The target is an HdeA/HdeB family protein from unclassified Hyphomicrobiales, possibly a single domain of it.

Target sequence: MRPAMLIATIGALSFAPISATRAADCDTLLHLHGYLTVATVRCGFTEAPNIIDAASTCRSQVGKAWATKTATDGIRFAQGEMVAKGGISPWCSFVRGQYPSLVSGKAR

Starting binder sequence: MKKKELVKKLKKAVKRKLKEGGSENKDQLSALLFIVEAFLEGKLKDDKEFFRYVDFFVDDDDEELKEIIKELKK

Backbone model:
Amino acid sequence: MRPAMLIATIGALSFAPISATRAADCDTLLHLHGYLTVATVRCGFTEAPNIIDAASTCRSQVGKAWATKTATDGIRFAQGEMVAKGGISPWCSFVRGQYPSLVSGKAR
Amino acid sequence: MKKKELVKKLKKAVKRKLKEGGSENKDQLSALLFIVEAFLEGKLKDDKEFFRYVDFFVDDDDEELKEIIKELKK
């Protein structure tokens, strides 16, 4: 972590204070949405509608280009994690165990 | 044109843009290709799920892809 994080409280430059507090959540949500897109495609799960809706809201807040890039990073991360876990079947089991409230439906 | 042929047309357009386009849209086009291929392979639940993902990832400024998607929604 950079030392500059300790002085981030100088946010008197009001341009992004609200955005900053929920923007970290938006980056995470957008990345998660991309990750769960892979779970939908590879495992046959259904992504929780509240995640889809939150990602869409984040997309309108941060802009389509950033949102799409961030979600695509999530796709790439999930694909790499799948390889590391030993393939689709073990990865789908991992995802179900890790995110039981964010995906539903039967594995395919 | 039938729906399946329109989805294949969409796939071809995305693959062409990915192969011959610059690097600026590669991530977005790769994600879109992933979704289109998944639909053709029957890995998405229904058309609603497909359009939700496609609409999320498609470049708003890509008139060619937007027109194919518009036709698909009819």

All structures and binding effects here are model predictions, and experiments might show otherwise.

## Position 56

Our calculations indicate that mutating the binder's phenylalanine 56 to glutamine strongly disfavors complex formation. From helix 3, Phe56 packs against the target's Leu30, His33, Ala55, Arg59 and Ala71, a largely nonpolar site that probably suits an amide poorly. The mutant has no reliable pose, so the starting design remains the incumbent, the best so far.

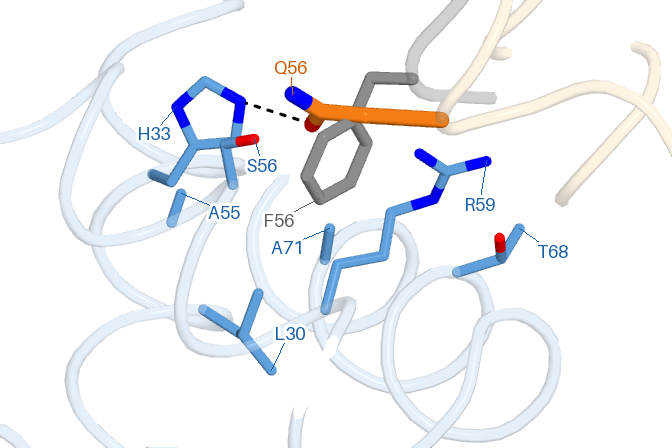
Phenylalanine 56 to glutamine near Leu30, His33 and Arg59, with the old side chain gray, the new orange and target residues blue. Each close-up shows one of several predicted models, with close polar atoms joined by dashes; a bond that most other predictions lack is treated as absent in the text.

## Positions 27, 38 and 58

Mutating aspartate 27 to serine, alanine 38 to isoleucine and valine 58 to asparagine is predicted to impair binding severely. In the incumbent, helix 2 residues Asp27 and Ala38 respectively salt-bridge to target Arg76 and pack against Val41, while loop residue Val58 makes a backbone hydrogen bond to Lys64. No convincing complex emerges, and no single mutation can be blamed.

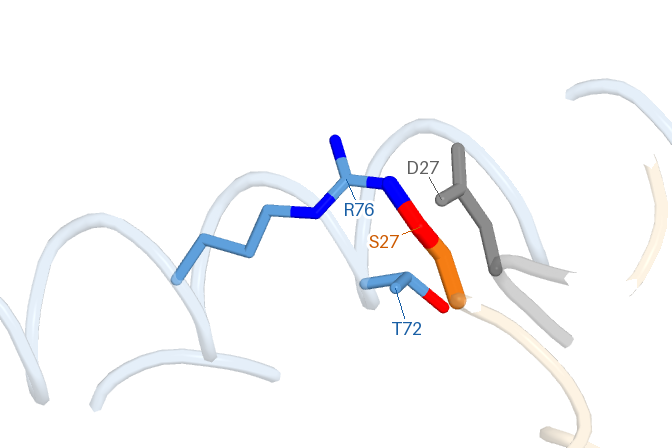
Aspartate 27 to serine, beside target Thr72 and Arg76.

## Position 28

The predicted effect of mutating glutamine 28 to glycine is to improve binding. Gln28, in helix 2, packs against target Thr68, which glycine only grazes. Backbone hydrogen bonds appear from binder Asp27 to Thr72 and from binder Lys43 to Arg108, suggesting that removing the side chain lets the binder settle better. This design becomes the incumbent.

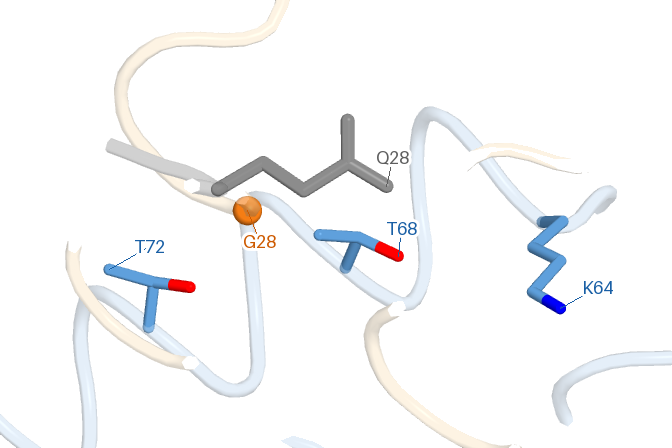
Glutamine 28 to glycine, with target Lys64, Thr68 and Thr72.

## Position 53

Our calculations indicate that mutating tyrosine 53 to phenylalanine strongly disfavors association. Both rings pack from helix 3 against target His33, Thr37 and Thr40, but only tyrosine hydrogen-bonds to Thr40 and Glu47. Its hydroxyl therefore seems essential, and Tyr53 stays.

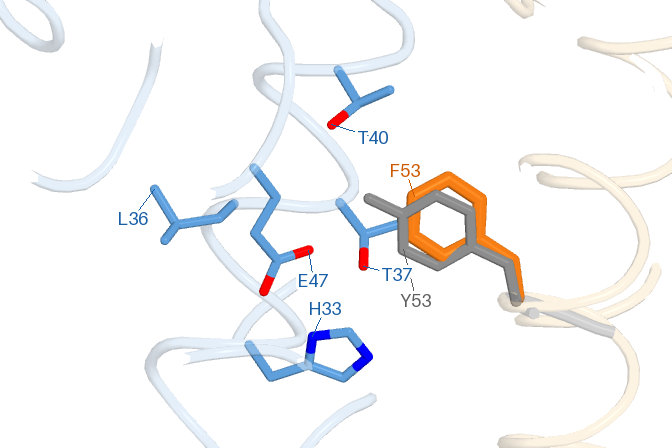
Tyrosine 53 to phenylalanine, among target His33, Thr37, Thr40 and Glu47.

## Position 53 again

Mutating tyrosine 53 to asparagine is expected to weaken binding greatly. The short amide scarcely reaches target His33 and Thr37 and makes neither hydrogen bond. The site apparently needs both a ring and a polar tip.

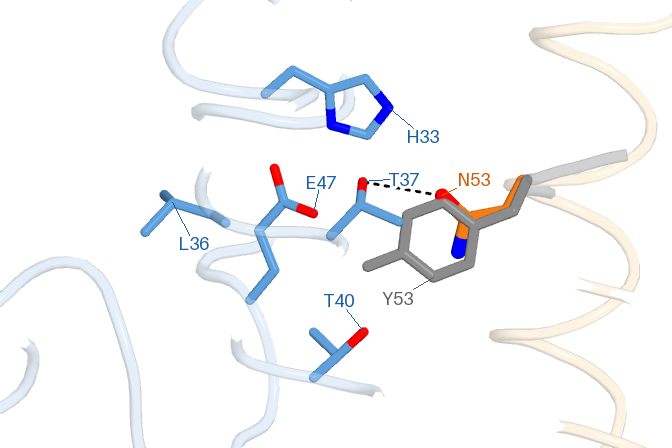
Tyrosine 53 to asparagine, near target His33, Thr37, Thr40 and Glu47.

## Position 31

Changing alanine 31 to tyrosine reduces predicted binding sharply. Ala31, in helix 2, just brushes target Thr72 and Ile75. Tyrosine hydrogen-bonds to Thr37 and packs against Ile75, but binder Phe56 loses Ala71 and binder Phe57 loses Ile75. The bulky ring seems to gain its contacts at its neighbors' expense.

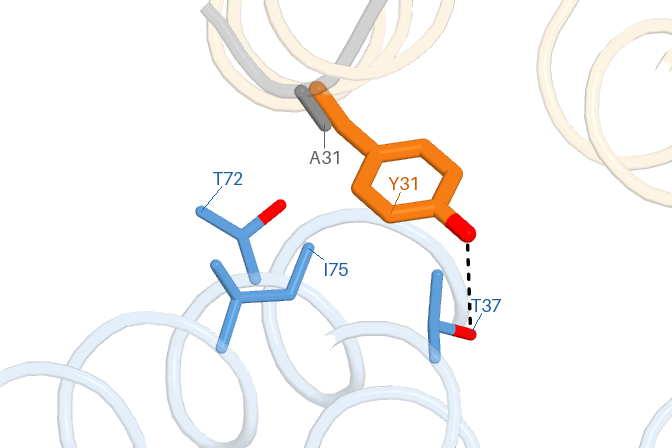
Alanine 31 to tyrosine, with target Thr37, Thr72 and Ile75.

## Positions 52, 56 and 60

Our calculations indicate that mutating arginine 52 to methionine, phenylalanine 56 to glutamine and aspartate 60 to asparagine disfavors the complex. Met52 preserves helix 3 packing against target Ile52. Gln56, however, trades the ring's packing for a backbone hydrogen bond to Thr68, and loop residue Asn60 gives up a salt bridge to Lys64. The first design points to Gln56, though the effects are not separated here.

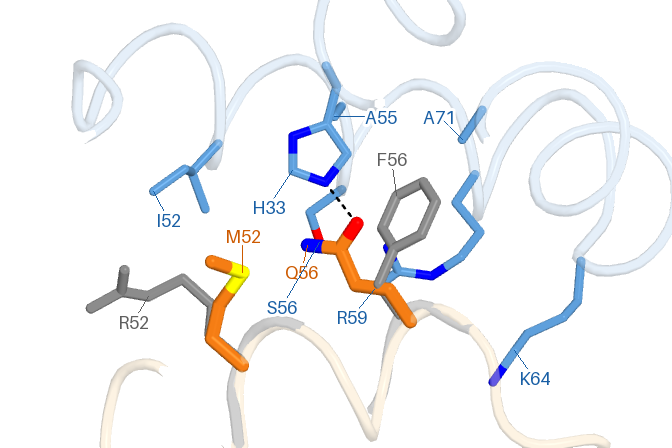
Phenylalanine 56 to glutamine and arginine 52 to methionine, near target His33, Ile52 and Arg59.

## Position 31 again

Mutating alanine 31 to glycine is predicted to improve binding. Either residue only skims target Thr72 and Ile75, but binder Phe34 now also packs against Thr37 and Ile75, and binder Lys43 against Val41, although binder Asp60 loses its bridge to Lys64. Given the tyrosine result, helix 2 seems to fit best with minimal bulk here. The new incumbent carries both Gly28 and Gly31.

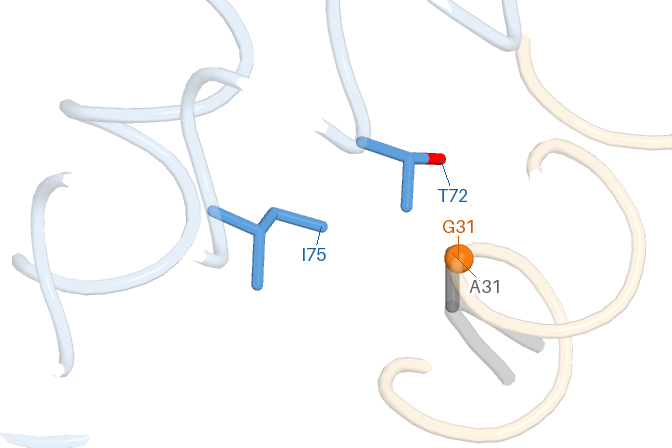
Alanine 31 to glycine, opposite target Thr72 and Ile75.

## Position 60

Mutating aspartate 60 to glycine does essentially nothing to predicted binding. Asp60's salt bridge to target Arg59 disappears, as does binder Asp61's to Lys64, while binder Asp55 gains a backbone hydrogen bond to Arg59. These loop charge pairs may contribute little, as is common near solvent. The incumbent stands.

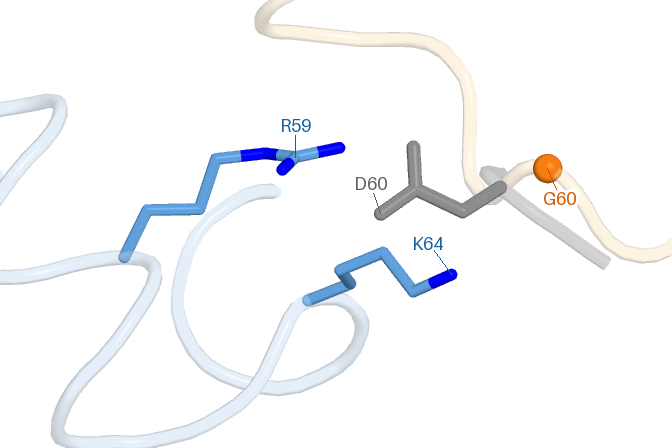
Aspartate 60 to glycine, beside target Arg59 and Lys64.

## Position 56 revisited

Our calculations indicate that mutating phenylalanine 56 to isoleucine strongly disfavors complex formation. Isoleucine still packs against target His33 but loses Leu30, Ala55, Arg59, Ala67 and Ala71. Hydrophobicity alone appears insufficient: a short, branched side chain cannot span the site as the ring does.

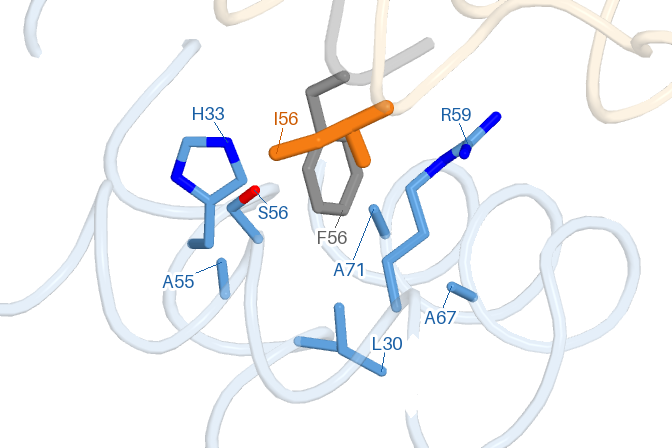
Phenylalanine 56 to isoleucine, among target Leu30, His33, Ala55, Arg59 and Ala71.

## Position 57

Mutating phenylalanine 57 to lysine is expected to impair binding severely. From helix 3, Phe57 covers target Ala71 and Ile75; lysine instead packs against Thr68 and hydrogen-bonds to Thr72. Binder Phe34 and Tyr53 also lose some packing. A polar contact seems poor compensation for uncovering this hydrophobic patch.

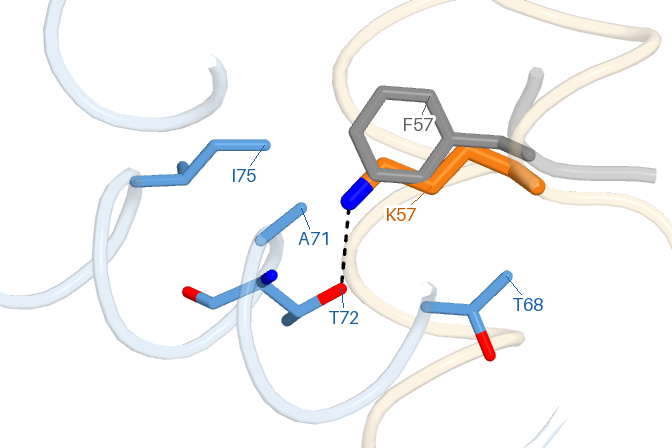
Phenylalanine 57 to lysine, with target Thr68, Ala71, Thr72 and Ile75.

## Position 28 again

Reverting glycine 28 to glutamine reduces predicted binding. Glutamine packs against target Ala65 and Thr68 and hydrogen-bonds to the latter, while binder Asp59 loses Lys64. The added contacts do not explain the decline, but it agrees with the earlier preference for glycine, which is retained.

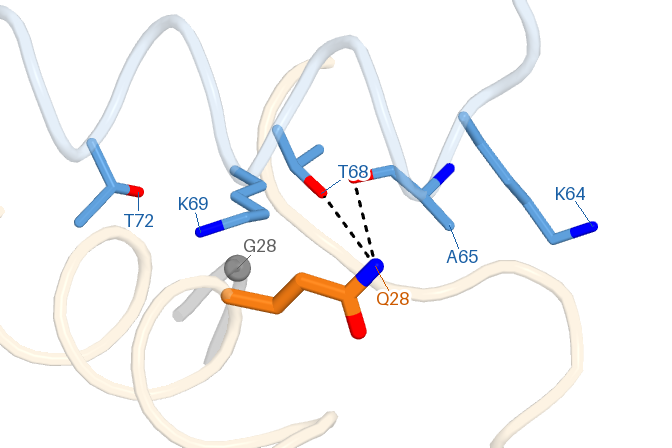
Glycine 28 to glutamine, near target Ala65 and Thr68.

## Positions 34, 45 and 52

Our calculations indicate that mutating phenylalanine 34 to glycine, lysine 45 to valine and arginine 52 to valine strongly disfavors association. In the incumbent, Phe34 reaches from helix 2 to target Thr37, Val38, Val41, Arg42 and Ile75, loop residue Lys45 hydrogen-bonds to the backbone of Gly44 and Phe45, and Arg52 lies against Ile52. No dependable pose results. Losing the ring is a plausible cause, but is not tested alone.

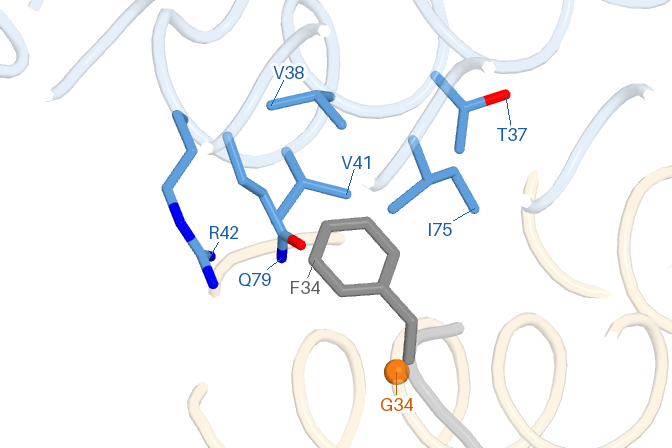
Phenylalanine 34 to glycine, overlaid on the earlier design's pose, near target Val38, Val41 and Ile75.

## Position 59

Mutating aspartate 59 to alanine is predicted to impair binding. This loop position packs against target Lys64 either way, but neighboring binder Asp61 loses its packing and salt bridge there. The same losses appear harmless with Gly60, so the contacts leave the decline unexplained.

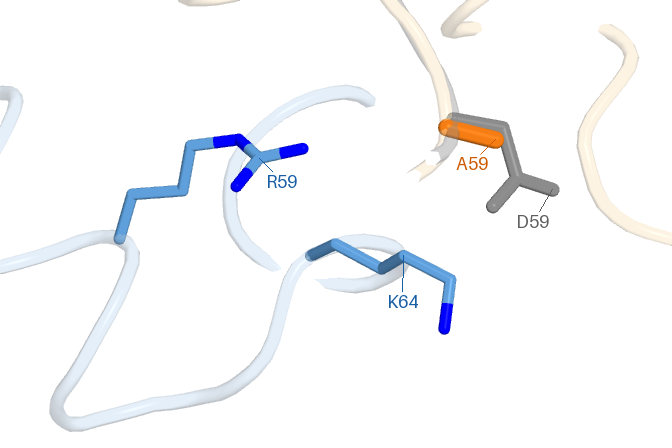
Aspartate 59 to alanine, with target Arg59 and Lys64.

## Positions 25, 28 and 44

Mutating asparagine 25 to glutamine, glycine 28 to lysine and leucine 44 to asparagine reduces predicted binding sharply. Loop position 25 loses its hydrogen bond to target Thr68, Lys28 adds no real packing, and loop position 44 remains marginal, near Val41. Binder Lys45 also loses its hydrogen bonds to the target backbone. New polar contacts elsewhere seemingly fail to compensate, and the blame cannot be apportioned.

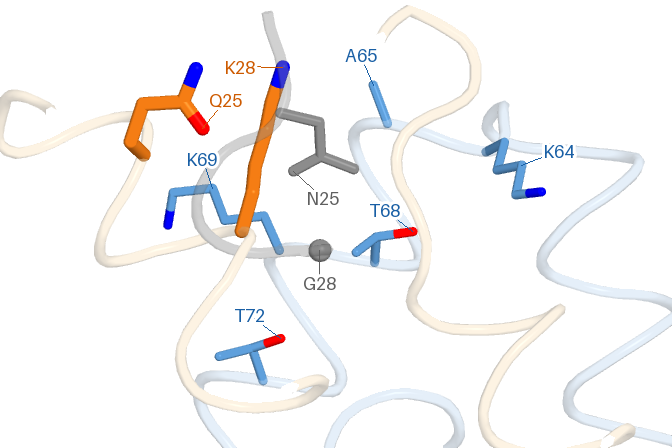
Glycine 28 to lysine and asparagine 25 to glutamine, near target Thr68, Lys69 and Thr72.

## Positions 30, 34 and 60

Our calculations indicate that mutating serine 30 to glutamate, phenylalanine 34 to tyrosine and aspartate 60 to glutamate favors complex formation. In helix 2, Ser30 hardly reaches target Arg76, whereas the longer, charged Glu30 forms a salt bridge with it. Tyr34 keeps most of the ring's packing, and Glu60 keeps the bridge to Arg59. The new charge pair may help, but only the combination is tested, and all three mutations are carried forward.

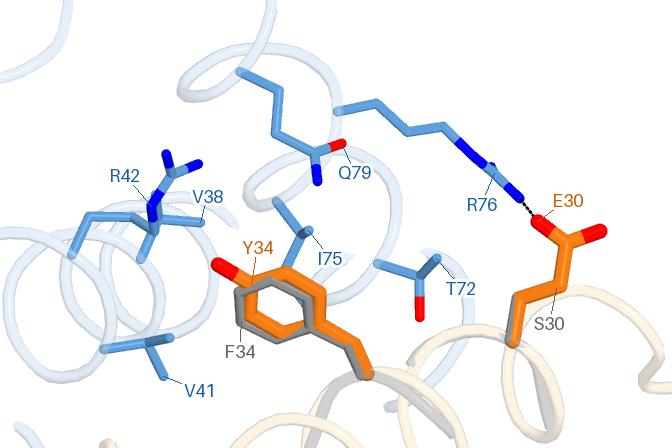
Phenylalanine 34 to tyrosine and serine 30 to glutamate, with target Val38, Val41, Ile75 and Arg76.

## What the predictions favor

This last design is the best overall, with a confidently modelled interface and predicted binding far better than at the start. It carries Gly28, Glu30, Gly31, Tyr34 and Glu60.

Final binder sequence: MKKKELVKKLKKAVKRKLKEGGSENKDGLEGLLYIVEAFLEGKLKDDKEFFRYVDFFVDEDDEELKEIIKELKK

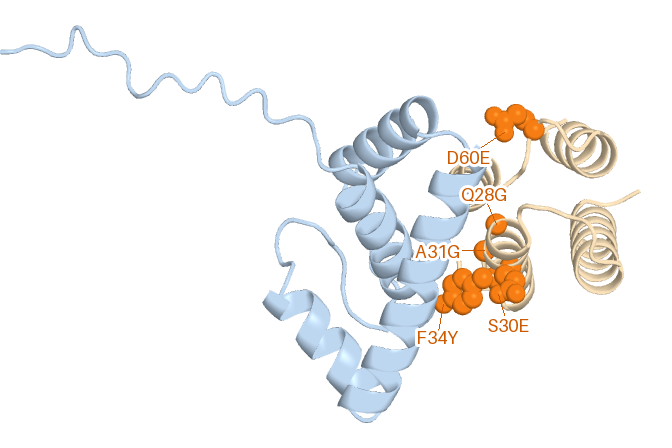
The final complex, with the target pale blue, the binder pale orange and side chains differing from the start as orange spheres.

The predictions favor an aromatic core on the binder. Phe56 spans the site around target Leu30, His33 and Ala71, Phe57 covers Ala71 and Ile75, and Tyr53 offers its hydroxyl to Thr40 and Glu47. A ring at position 34 covers Val38 and Val41, although its contribution is not isolated.

Around this core, glycine is preferred at binder positions 28 and 31, facing target Thr68, Thr72 and Ile75. Acidic residues at 27 and 30 complement Arg76, and aspartate is preferred to alanine at 59, beside Lys64, while the charge at 60 appears dispensable. The changes to avoid are added bulk at 28 or 31, loss of the Tyr53 hydroxyl, and polar or smaller replacements for the helix 3 rings, even when they bring new hydrogen bonds.